# Nanobody variants against an HPF/RaiA family protein

The target was an HPF/RaiA family ribosome-associated protein from candidate phyla bacteria.

Target sequence: MADITLTTAFSTVMGPDQEAIKRLLTETVEQIAQDDKSFTRAKLVFTESDERCGLTAELDGVKKEGVPLQLDLETLEDAQTAAGARAQLKEALRLYFRRVMGKP

Starting nanobody, numbered sequentially along the chain: QVQLQESGGGLVQAGGSLTLSCAVSGLSFDGDQVGWFRQAPGKEREFVAAINVDIGFTYYTDSVKGRFTISRDNAKNTVFLQMNSLKPEDTAVYYCAASDGGGVLVSKREDAFPYWGQGTQVTVSS

Computed backbone of the complex, before any changes:
């Protein structure tokens, strides 16, 4: 089980939807850690403002300066209800994490 | 200064193929995304496909999945849209668009793409 810390700041998303996004992100990152076995601890910072979302990650103490992942809020919303969208989000996060860790 | 130039548009019969090219200059490619939008007569411009050239992530609107492939050259100067199994409803002006931001961008929103080409016409006859 990966140790995941998620810090969040929301500007326009209401409380129940905030919790849904936190759960989605945490579960998706746990799946990546379990599948790839490339990190055991993740510190994530997530921000949402005006339907735009940013995510940064520190994986086992490694982070890549100056390059957050930027997503549409719609991408996260679609991933909650559609398996194909969920898989797309997971792949985007997996590739981003490889960049953070300096892997191809 | 960022500049985008499309090429490869034209007239093709239904079931046919075309490859669109977008020559990109002025981008750092540090987190940048290049994408394709299209606008059919009388319709709103819609997202087609994009590639985040930094992480290699590609994504597509549902109506083109399995038929269109977005890719890039090794030098990251040119992005391609390979369009197969073309249908009359694919008829549109196709625009190349690019982001230039401080992050790895994965977005379908037009406002996430500040730079635009002039467009190239694709016409698919039945």
């Amino acid at each position: 089980m990966a140790d995941i810390t998620l810090t969040t700041a929301f500007s326009t998303v209401m409380g129940p939807d905030q919790e849904a996004i936190k759960r989605l992100l945490t579960e998706t990152v746990e799946q990546i850690a379990q599948d790839d076995k490339s990190f055991t601890r993740a510190k994530l910072v997530f921000t949402e403002s005006d339907e735009r979302c940013g995510l940064t990650a520190e994986l086992d103490g490694v982070k890549k300066e100056g390059v957050p992942l930027q997503l549409d809020l719609e991408t996260l919303e679609d991933a909650q209800t559609a398996a194909g969208a969920r898989a797309q989000l997971k792949e985007a996060l997996r590739l981003y994490f490889r960049r953070v860790m300096g892997k191809p | 200064q960022v500049q985008l130039q499309e090429s490869g548009g034209g007239l093709v019969q239904a079931g046919g193929s075309l490859t669109l090219s977008c020559a990109v200059s002025g981008l750092s490619f540090d987190g940048d995304q290049v994408g394709w939008f299209r606008q059919a007569p009388g319709k709103e411009r819609e997202f087609v496909a994009a590639i985040n050239v930094d992480i290699g992530f590609t994504y597509y609107t549902d109506s083109v999945k399995g038929r269109f492939t977005i890719s890039r050259d090794n030098a990251k100067n040119t992005v391609f849209l390979q369009m197969n199994s073309l249908k009359p409803e694919d008829t549109a002006v196709y625009y190349c668009a690019a982001s230039d931001g401080g992050g790895v961008l994965v977005s379908k929103r037009e406002d996430a793409f500040p730079y635009w080409g002039q467009g190239t016409q694709v016409t698919v006859s039945s």

Every structure here was predicted and every binding outcome inferred from those models, with nothing measured.

## CDR3 along the target strand

The first variant, R109G in the nanobody's CDR3, was predicted to bind more weakly than the starting design. R109 had formed a salt bridge with target E51 and rested against target D72, whereas glycine only grazed D72. Losing a positive side chain beside two acidic residues probably accounted for the drop.

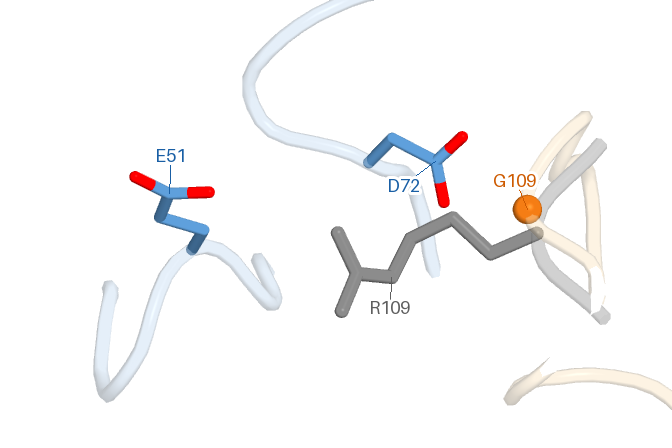
R109G beside target E51 and D72, with the old side chain in gray, the new residue in orange and target residues in blue. These views use one predicted model apiece and draw its polar contacts as dashes; some don't hold up in repeat predictions, and the text doesn't count them.

S107P was predicted to impair binding severely. The serine had hydrogen-bonded to target D72, and with proline the complex could not be modelled reliably. Proline lacks a hydroxyl and constrains the backbone, and either feature could have mattered.

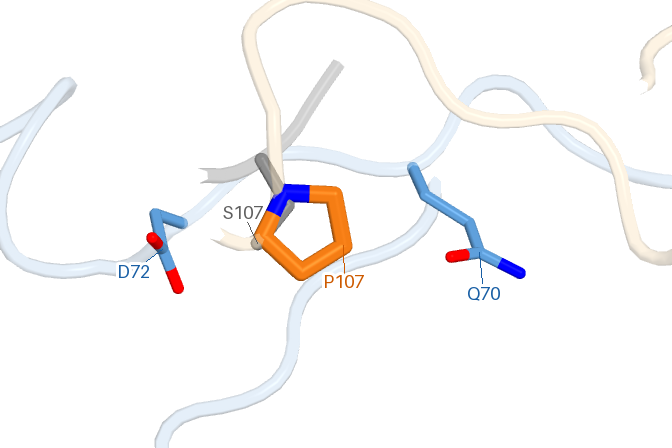
S107P with target Q70 and D72.

With V106I, the nanobody was predicted to bind more tightly, and this variant became the parent for subsequent substitutions. Valine had made a main-chain hydrogen bond with target Q70 and lain against target L71. Isoleucine kept both interactions and also reached target L69, so its extra carbon seemed to cover more of the strand's hydrophobic face.

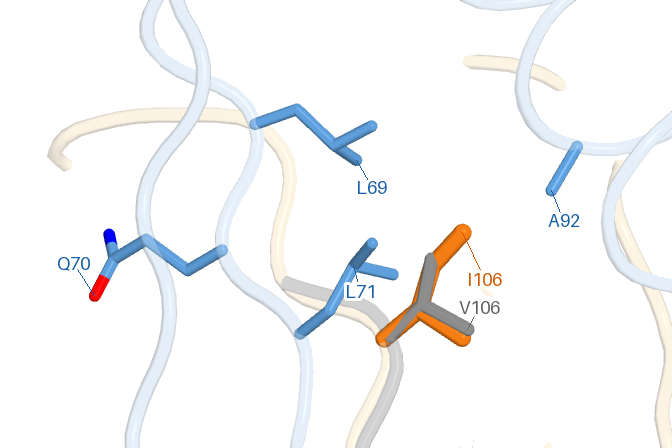
V106I among target L69, Q70, L71 and A92.

G102Y left predicted binding essentially unchanged, and the parent was retained. Glycine had only skimmed target G66 and P68. Tyrosine settled against both and hydrogen-bonded to the G66 backbone, while its own backbone bonded to target Q70. The added contacts brought no net benefit, perhaps because accommodating the ring carried a cost.

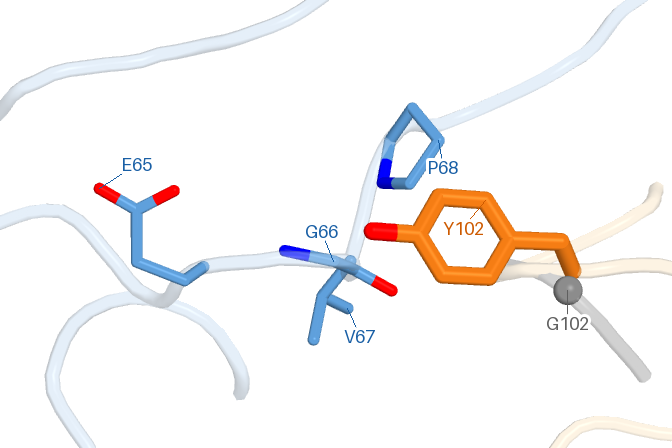
G102Y near target E65, G66, V67 and P68.

The L105D variant was predicted to bind far more weakly. Leucine had leaned on target Q70, and the aspartate variant gave no dependable binding geometry. A nonpolar side chain can lie along glutamine's methylene groups, whereas a short carboxylate would probably be costly to shield from water there.

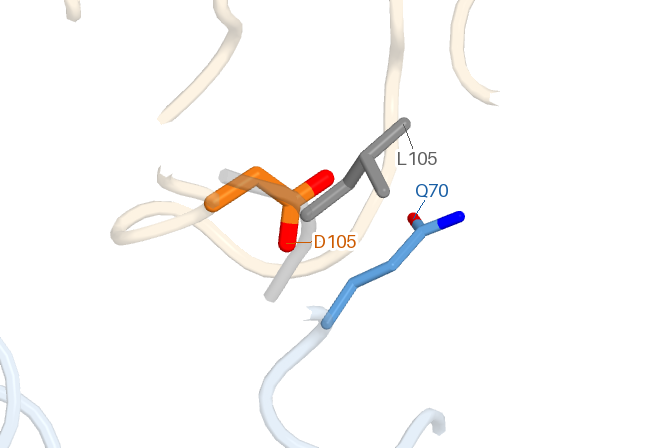
L105D next to target Q70.

I106N was predicted to impair binding greatly. Isoleucine had contacted target L69 and L71 while pairing with the Q70 backbone, but with asparagine the nanobody's placement became uncertain. The two side chains are of broadly similar size, which suggested that a polar amide was poorly suited to those leucines.

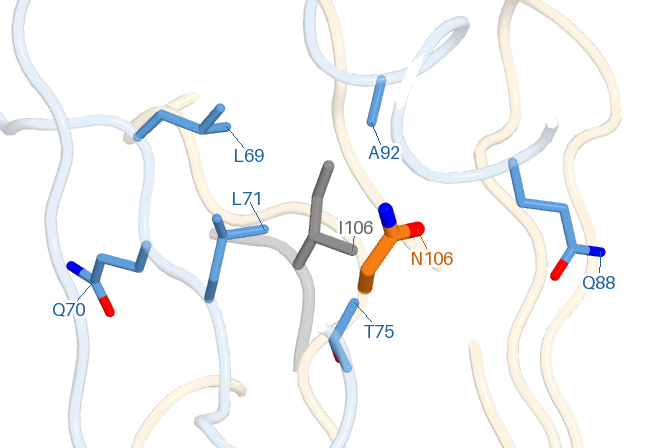
I106N with target L69, Q70, L71 and nearby Q88 and A92.

G103Y made little difference to predicted binding and was not kept. Glycine had sat at the fringe of target G66, V67, P68 and Q70. Tyrosine made fuller contact with P68 and Q70, but that alone was evidently not enough.

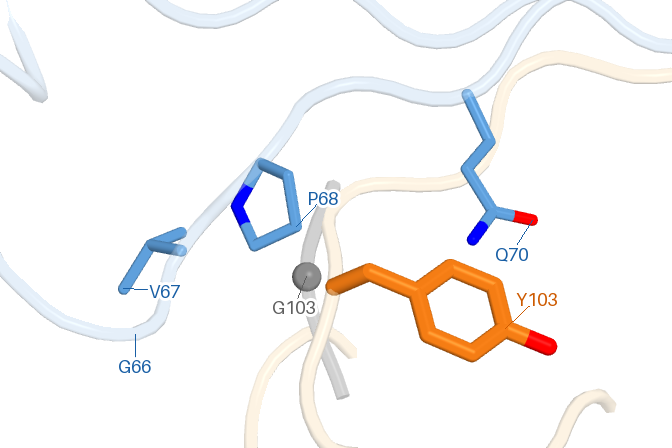
G103Y alongside target G66, V67, P68 and Q70.

G103T was predicted to improve binding, and it joined V106I in the parent. Threonine replaced glycine's glancing contacts with packing against target P68 and Q70. Tyrosine had reached the same residues, so the contacts did not explain the difference. Possibly the small, beta-branched threonine favored an extended backbone suited to pairing with the target strand.

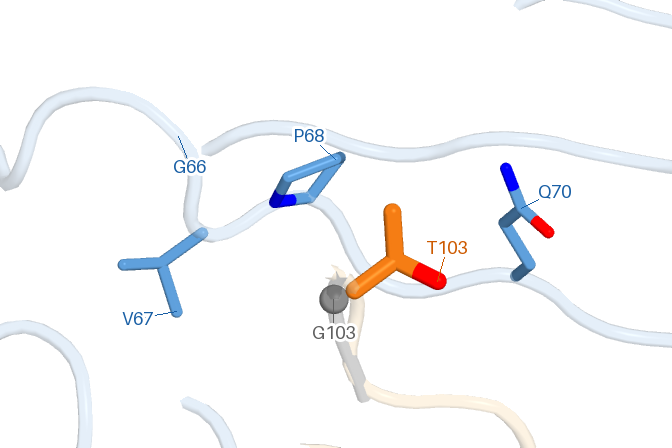
G103T alongside target G66, V67, P68 and Q70.

The V104I variant was predicted to bind much more weakly than this new parent. Valine had made main-chain hydrogen bonds with target P68 and Q70 and nestled against target L69 and Y96. Isoleucine kept that packing and touched target R99 as well, but lost the bond to P68. The larger side chain may have pushed the two backbones apart at that point.

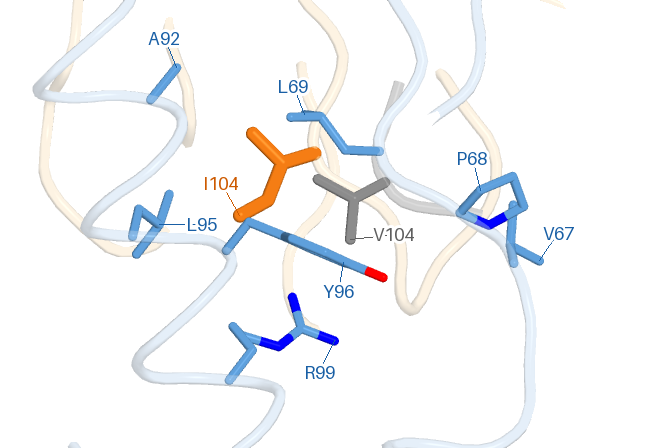
V104I between target P68 and L69 and helix residues L95, Y96 and R99.

I106L was predicted to impair binding. Leucine preserved the backbone bond to target Q70 and the contact with L69, but gave up L71. Of the residues tried at this position, only isoleucine engaged both target leucines, suggesting that shape mattered as well as hydrophobicity.

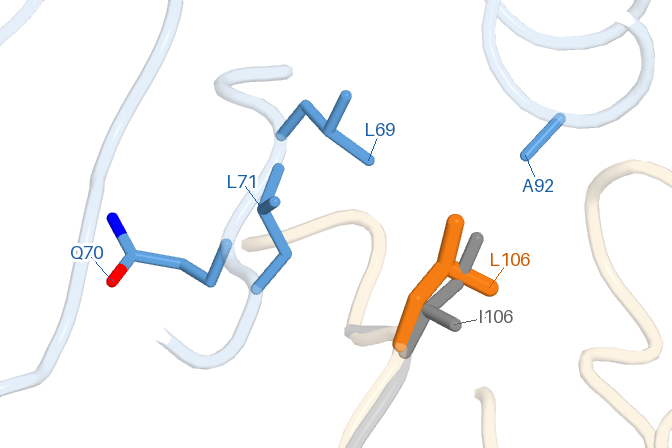
I106L among target L69, Q70, L71 and A92.

## CDR2 and the target helix

F57L, in CDR2, gave a variant predicted to bind far more weakly. The phenylalanine ring had stretched across Q88, E91, A92 and L95 on the target helix. Leucine retained only A92 and L95, apparently lacking the reach and flat surface to cover the whole patch.

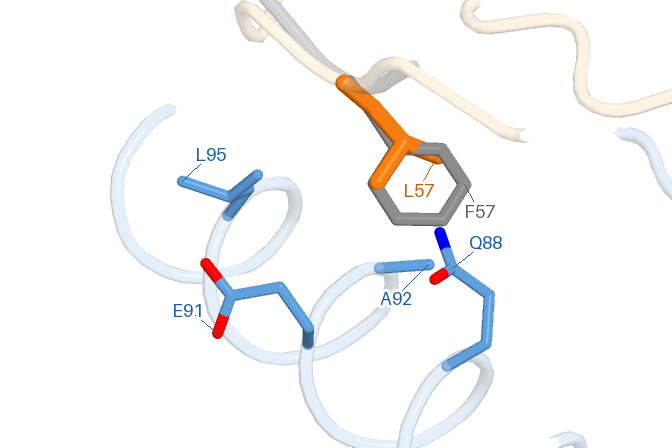
F57L facing target Q88, E91, A92 and L95.

Y59R was predicted to impair binding sharply. Tyrosine had merely brushed target Q88, and arginine found no consistent partner. Elsewhere, the salt bridge from nanobody R109 to target E51 disappeared. The slight local contact could not explain so large an effect, and the tyrosine may instead have helped position the binding loops.

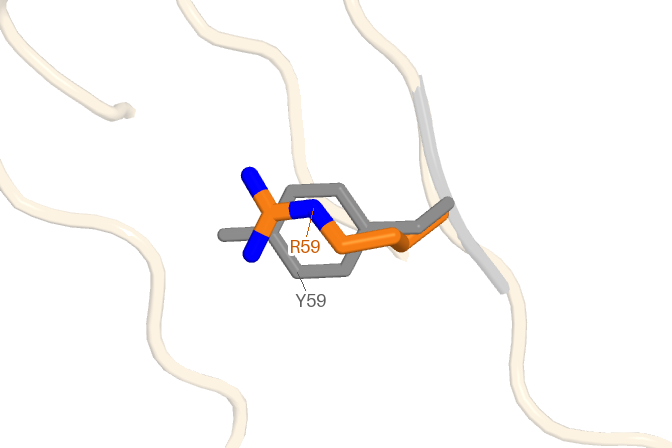
Y59R, with the parent nanobody superimposed on the variant's pose and no target residue near enough to show.

## The charged end of CDR3

With D111Y, the nanobody was predicted to bind much more weakly. In the parent, the aspartate formed a salt bridge with target R52. Tyrosine lay against R52 and hydrogen-bonded to target D72, but these neutral interactions apparently could not replace the charge pair.

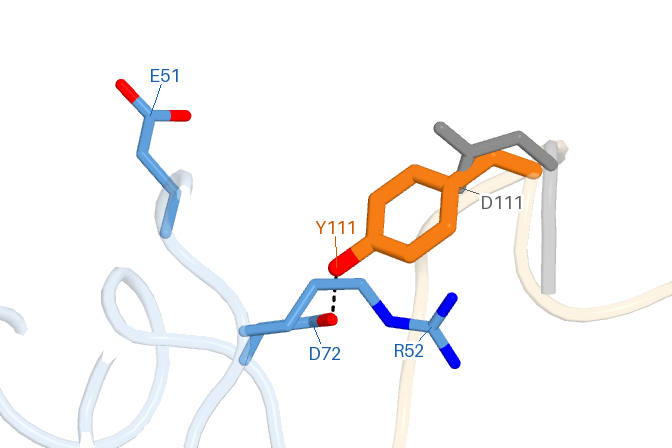
D111Y with target E51, R52 and D72.

## The helix face at nanobody position 57

F57Y was predicted to impair binding severely. Of phenylalanine's partners on the target, tyrosine held A92 and L95 but lost Q88 and E91. The only chemical addition was a hydroxyl, which may have displaced the ring through its bulk or its need for a polar partner.

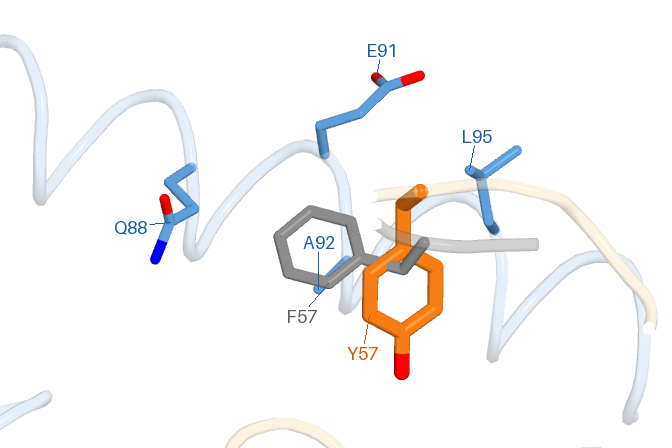
F57Y facing target Q88, E91, A92 and L95.

The F57W variant was predicted to bind far more weakly too. Tryptophan kept the other half of the target patch, Q88 and E91, and lost A92 and L95. New contacts joined nanobody I55 to target E91 and nanobody Y59 to target Q88, and the nanobody's G102 backbone hydrogen-bonded to target R99. Meanwhile, nanobody D54 and I55 stopped packing against R99, and nanobody I106 left target L69. The larger ring seemed to have shifted the interface across both loops.

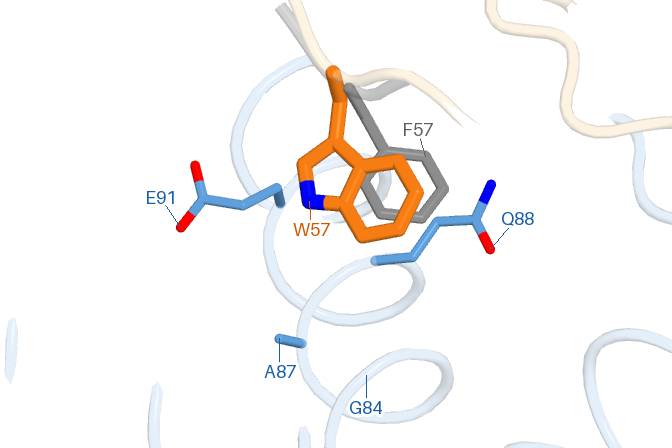
F57W near target G84, A87, Q88 and E91, with the parent nanobody superimposed on the variant's pose.

## CDR3 beside the target loop

G102L was predicted to impair binding greatly. Like glycine, leucine made only marginal contact with target G66 and P68, and it also grazed V67. Further along, nanobody I106 lost target L71. Because tyrosine had been tolerated at position 102, neither bulk nor a strict need for glycine explained the result. Leucine may have disturbed CDR3 without supplying tyrosine's compensating interactions.

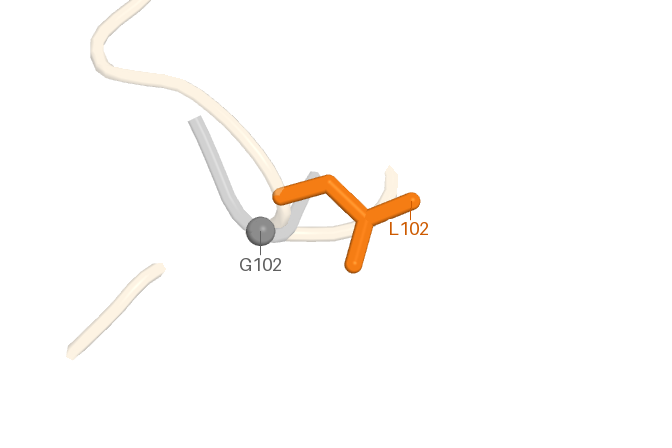
G102L in close-up, with no target residue drawn.

## The whole interface

The best design carried G103T/V106I and was predicted to bind far more tightly than the starting nanobody.

Final sequence: QVQLQESGGGLVQAGGSLTLSCAVSGLSFDGDQVGWFRQAPGKEREFVAAINVDIGFTYYTDSVKGRFTISRDNAKNTVFLQMNSLKPEDTAVYYCAASDGGTVLISKREDAFPYWGQGTQVTVSS

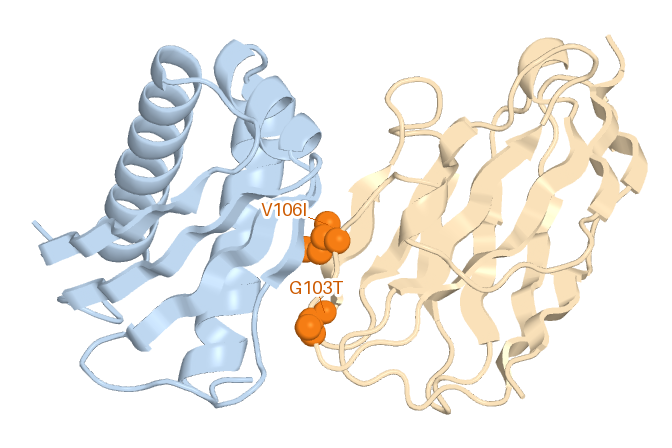
The final complex, with the target in pale blue, the nanobody in pale orange and the G103T/V106I side chains as orange spheres.

The predictions favored a CDR3 that ran along target residues 68 to 72, held by backbone hydrogen bonds from nanobody V104, I106 and K108. Along this stretch of the nanobody, they preferred a compact threonine at 103, valine rather than isoleucine at 104, a nonpolar leucine at 105, and isoleucine at 106 to span target L69 and L71. The polar end was best served by nanobody S107 bonding to target D72, a positive R109 facing target E51, and a negative D111 facing target R52.

In CDR2, the models favored phenylalanine at 57 across the target helix, with hydrophobic I55 against target L95 and R99 and acidic D54 paired with R99, although these last two nanobody positions were never varied. Nanobody Y59 was worth keeping despite its slight contact.

The predictions argued against proline at nanobody position 107, aspartate at 105, asparagine or leucine at 106, leucine at 102, and removal of either CDR3 salt bridge. Even conservative substitutions at 57 and 104 were costly, and extra contacts from a large side chain did not by themselves improve predicted binding.